The target is a carrier domain-containing protein from the Microgenomates group.

Target sequence: MTKNPHKDVKTQIKKLLSEYLGVEPDDIDEEDSLVADLHMKPTDLTDFVEILDTRGLDISKLELTEIETVGELIEEVGLNDYLD

Starting binder: SPNMPPELLPIFLKIAFFYFLQKVMGIPMKKLKALFKSPEWRKKAAEYLEREYGKDYAEAFLRL

Predicted structure:
């Protein structure tokens, strides 16, 4: 059973990111750099943003050029009723 | 020709520009935003984009 995803954005983002990368959620550290540590190329980053959008997360304020780490990504992505 | 939804292309091009500066050119994260409008760095990035993604992406980037 899944918990309420609107109250656990961190867990949801780590799950989605781990599925995209082919690893387990516990293998992703919030201090990991998306580019330097997780090796995400520009196509990976835009693919993942599209995944977040499809899941109803607010990407309209997300500025990937100003975030470096998984933790920063989690902070910038909020629960967003406007995208449901 | 870009094989990307039109609404994602500007986002992709901006990310690819900053990826180029950060990963290829080693420029610190804090300086990336200021360089987006630099004609010199935009030309360098367009050459990178042409090599990596093709002429259509480079031309689209230069129109941003």
């Amino acid at each position: 059973m899944t918990k309420n995803p609107h109250k656990d954005v961190k867990t949801q983002i780590k799950k989605l990111l781990s599925e995209y990368l082919g690893v387990e959620p516990d293998d992703i550290d919030e201090e990991d750099s998306l580019v330097a540590d997780l090796h995400m190329k520009p196509t990976d980053l835009t693919d993942f943003v599209e995944i977040l959008d499809t899941r109803g997360l607010d990407i309209s304020k997300l500025e990937l050029t100003e975030i470096e780490t998984v933790g920063e990504l989690i902070e910038e992505v909020g629960l967003n009723d406007y995208l449901d | 020709s870009p094989n990307m939804p039109p609404e994602l292309l500007p986002i992709f091009l901006k990310i690819a520009f900053f990826y180029f500066l950060q990963k290829v050119m080693g420029i610190p994260m804090k300086k990336l935003k200021a360089l987006f409008k630099s004609p010199e760095w935009r030309k360098k990035a367009a050459e990178y984009l042409e090599r990596e993604y093709g002429k259509d992406y480079a031309e689209a980037f230069l129109r941003l």

All structures and binding effects described here come from computation, not experiment.

## Round 1

Q: What do the binder mutations F12Y and K14Q do?

A: Predicted affinity is much lower. In the binder's first helix, F12 rests on target P42, T43 and T46, while K14 grazes target T65. The variant adds a hydroxyl and loses a positive charge, but it cannot be placed reliably, and either change could be responsible.

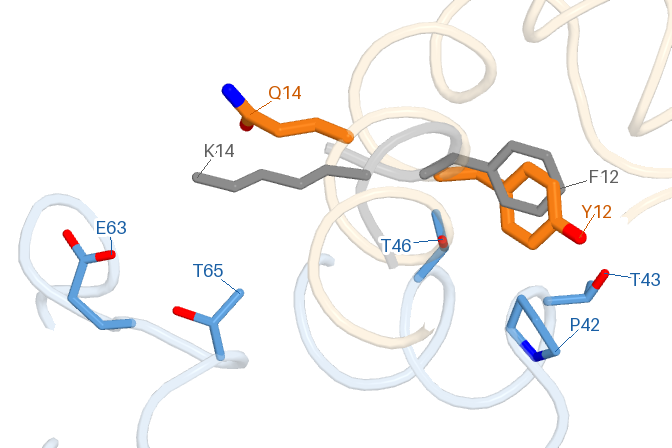
F12Y and K14Q near target P42, T43, T46, E63 and T65, with old side chains gray, new ones orange and target residues blue. Here and below, any dashes link polar atoms that lie close in one sampled model; only those that persist from model to model count as bonds in the text.

## Round 2

Q: How does K14L fare alone?

A: It is predicted to be severely damaging. No dependable pose emerges, and lysine's faint contact with target T65 does not explain the loss. Its positive charge may matter on this acidic target.

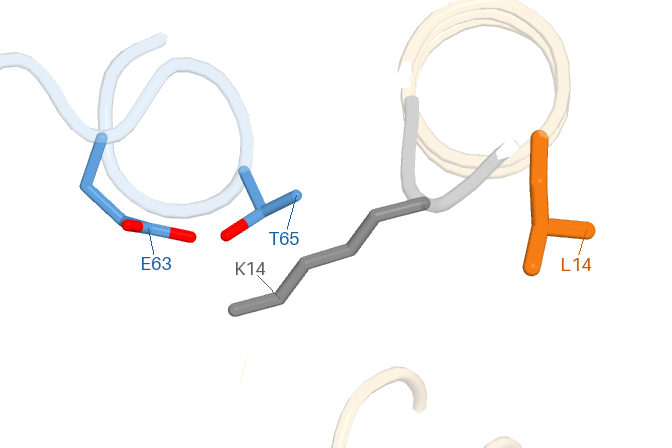
K14L laid onto the incumbent's pose, beside target E63 and T65.

## Round 3

Q: What follows from F12V with K23Y?

A: The pair is expected to reduce affinity. Valine may be too small to cover target P42, T43 and T46, and tyrosine removes a charge beside target V35. Both explanations are tentative, since the new contacts are uncertain.

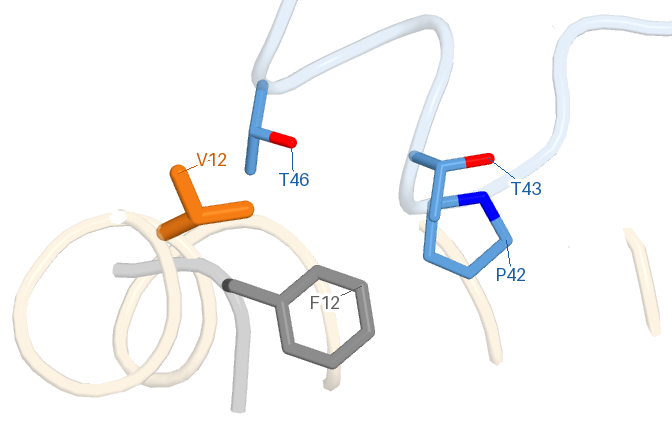
F12V superimposed on the incumbent's pose, with target P42, T43 and T46.

## Round 4

Q: What about A16E with M29A?

A: Predicted affinity is far lower, with no convincing bound arrangement. A16 sits against target P42, and M29, in the binder's second helix, against target E68. A larger, charged residue plausibly fits poorly against proline, though this round cannot separate the mutations.

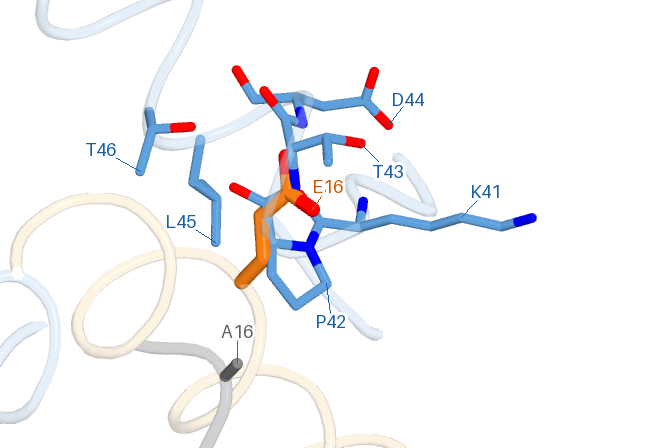
A16E overlaid on the incumbent's pose, alongside target K41 through T46.

## Round 5

Q: What happens when K14L comes with Q22F?

A: This is expected to reduce affinity sharply, and the binder's placement is unclear. K14 and Q22 only brush target T65 and V35, respectively. K14L alone already causes a large predicted loss, so little can be said about Q22F.

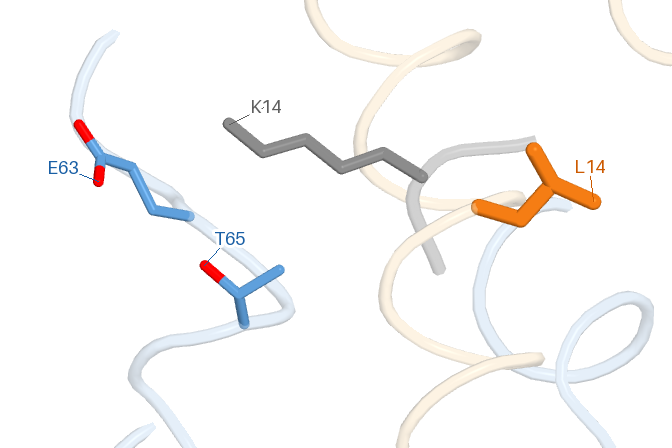
K14L near target E63 and T65.

## Round 6

Q: How does K23R compare with the incumbent?

A: Its predicted affinity is lower. K23 lies against target V35, while arginine's contacts are unresolved. Both carry a positive charge, so side-chain shape may matter here.

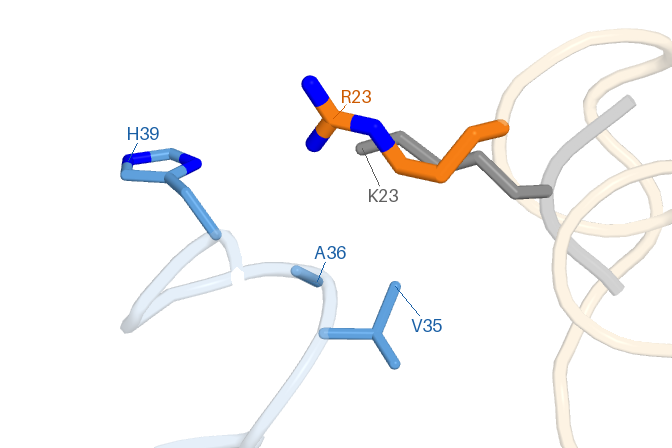
K23R with target V35, A36 and H39.

## Round 7

Q: What is the effect of F12Y with F18N?

A: The combination is predicted to be highly damaging. Both mutations add polarity, where F12 meets target P42, T43 and T46 and where F18 meets target T65. No trustworthy pose results. F12Y is a suspect, shared with round 1, but has not been isolated.

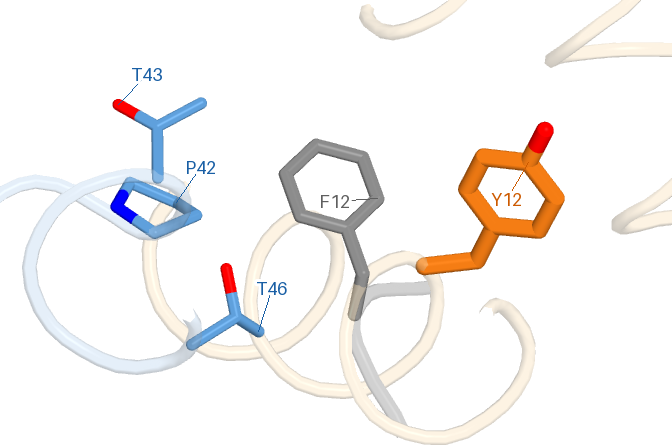
F12Y placed on the incumbent's pose, by target P42, T43 and T46.

## Round 8

Q: How do M29Y and Y53F perform?

A: They are expected to reduce affinity. A rigid ring replaces the flexible methionine against target E68, and Y53, in the binder's third helix, loses its hydroxyl. Y53 only skims target P42 and T43, and without a reliable new pose the cause stays open.

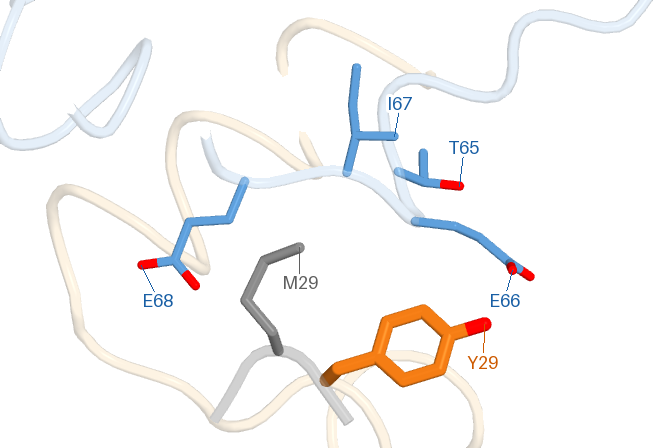
M29Y laid over the incumbent's pose, near target T65 through E68.

## Round 9

Q: What does I11F do?

A: It is predicted to be damaging, so the starting binder remains the incumbent. I11 hardly reaches target T46. A ring might crowd this spot, but the variant's geometry is too uncertain to tell.

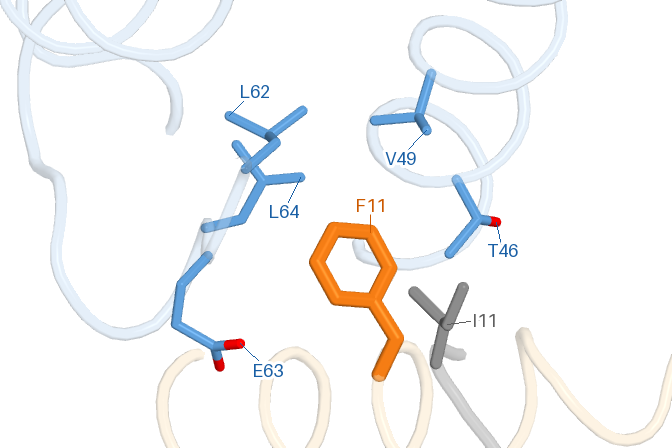
I11F among target T46, V49 and L62 through L64.

## Round 10

Q: What comes of I15F with F18S?

A: Predicted affinity is much higher, and this variant becomes the incumbent. I15 contacts target P42, L45 and L64; F15 keeps these and adds L34, V35, M40 and K41. S18 gives up F18's contact with target T65. Elsewhere, binder M4 and L8 settle onto target T46, and binder E7 comes close to the similarly charged target D53. The ring probably fills a largely hydrophobic patch more completely, although F18S may also contribute.

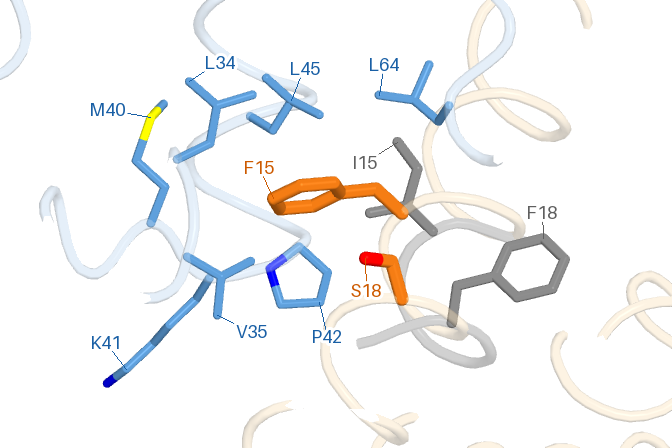
I15F and F18S with target L34, V35, M40, K41, P42, L45 and L64.

## Round 11

Q: What happens with E7R?

A: It is expected to enhance affinity and is carried forward. E7, in the first helix, holds a negative charge near target D53. Arginine lies against that aspartate and forms a salt bridge, likely turning repulsion into attraction.

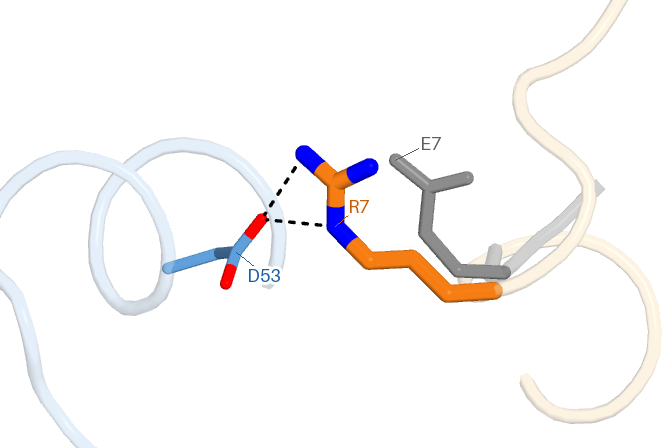
E7R beside target D53.

## Round 12

Q: How does M29A fare with L32T?

A: The pair is predicted to be advantageous, and both join the incumbent. M29 at this stage touches target E66, I67 and E68, whereas alanine retains only E68. T32, like leucine, rests on target T65. Less hydrophobic bulk may suit this mostly polar loop, but the contacts do not explain the gain or assign it to either mutation.

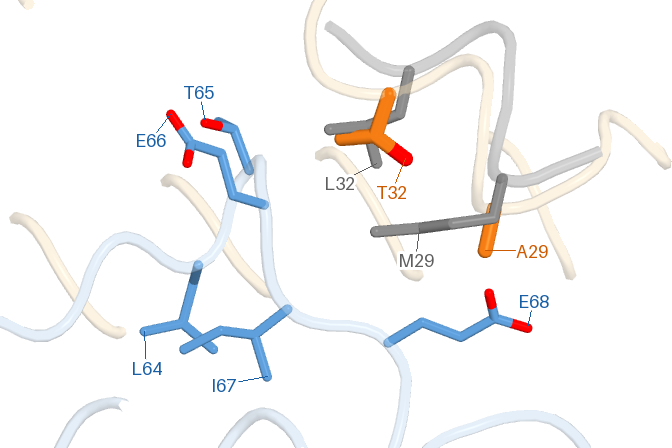
M29A and L32T along target L64 through E68.

## Round 13

Q: What do L8R and A45F do together?

A: Predicted affinity is lower than the incumbent's. L8 leans on target T46 and E50; arginine leaves T46 and forms salt bridges with target E50 and D53. Binder position 45 makes no lasting target contact either way. The bridges may not repay the lost packing, or F45 may disturb the binder's third helix.

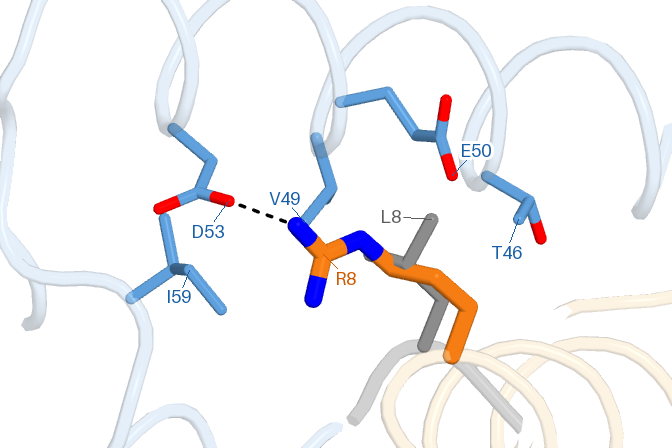
L8R near target T46, V49, E50, D53 and I59.

## Round 14

Q: What about F15L with Y53H?

A: The pair is predicted to be tolerated, with no clear gain, so the incumbent stays. L15 keeps only target L45 and L64, and H53 lacks tyrosine's glancing contacts. The binder shifts: its M4 and L8 leave target T46, and its I11 leaves target L64. Meanwhile, binder S18 hydrogen-bonds to the backbone of target T65 and binder A29 reaches target E66, which may compensate.

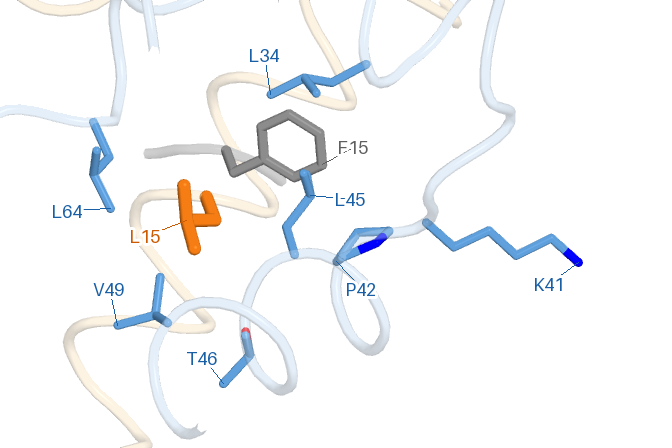
F15L amid target L34, K41, P42, L45 and L64.

## Round 15

Q: What is the effect of K33S?

A: Predicted affinity is about the same, and K33 is retained. Its salt bridge with target E66 gives way to a hydrogen bond from serine, suggesting that either polar interaction serves.

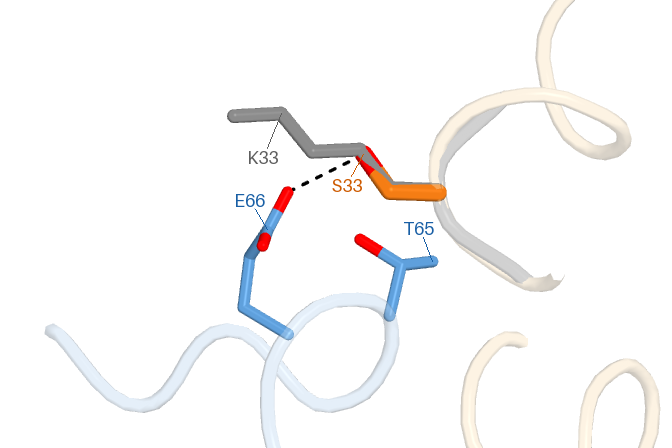
K33S beside target T65 and E66.

## Round 16

Q: How does R7K compare?

A: It is expected to leave affinity essentially unchanged, so R7 stays. Lysine also forms a salt bridge with target D53, implying that charge matters more here than exact shape.

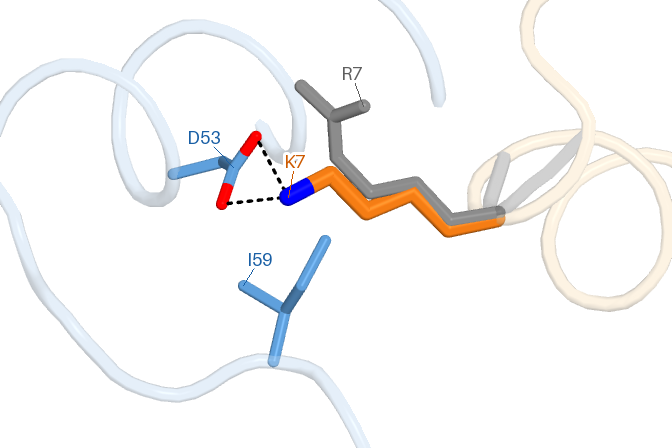
R7K near target D53 and I59.

## The resulting binder

The best design overall comes from round 12. It carries E7R, I15F, F18S, M29A and L32T, and its predicted affinity is far higher than the starting binder's.

Final sequence: SPNMPPRLLPIFLKFAFSYFLQKVMGIPAKKTKALFKSPEWRKKAAEYLEREYGKDYAEAFLRL

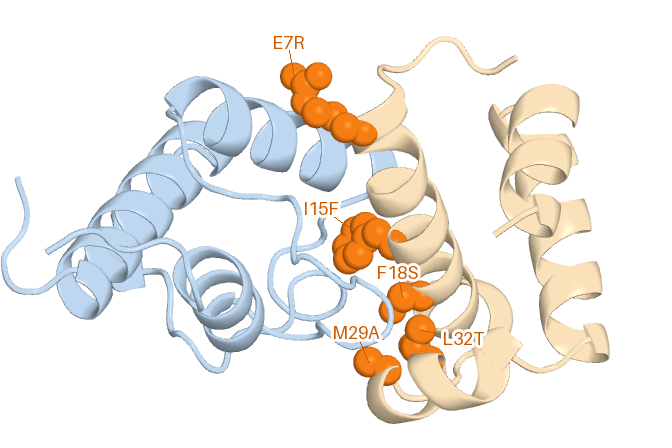
The final complex, with the target pale blue, the binder pale orange and side chains that differ from the start as orange spheres.

The predictions favor a first helix with a nonpolar face: L8, I11, F12, F15, A16 and Y19 cover the target surface around V35, P42, L45, T46 and L64. Binder position 15 suits a large hydrophobic residue: phenylalanine is favored alongside S18, while leucine is comparable alongside H53 in a shifted pose.

Around this core, they favor arginine or lysine at binder position 7 for target D53, and lysine at 14, which forms a salt bridge with target E63 in the final model. On the second helix, the small A29 and T32 together suit the target loop from T65 to E68, with lysine or serine at binder position 33.

Single mutations argue against an acid at binder position 7, phenylalanine at 11, leucine at 14 and arginine at 23. Paired mutations caution, less firmly, against replacing F12 or putting glutamate at 16 or arginine at 8, where even new salt bridges come with lower predicted affinity.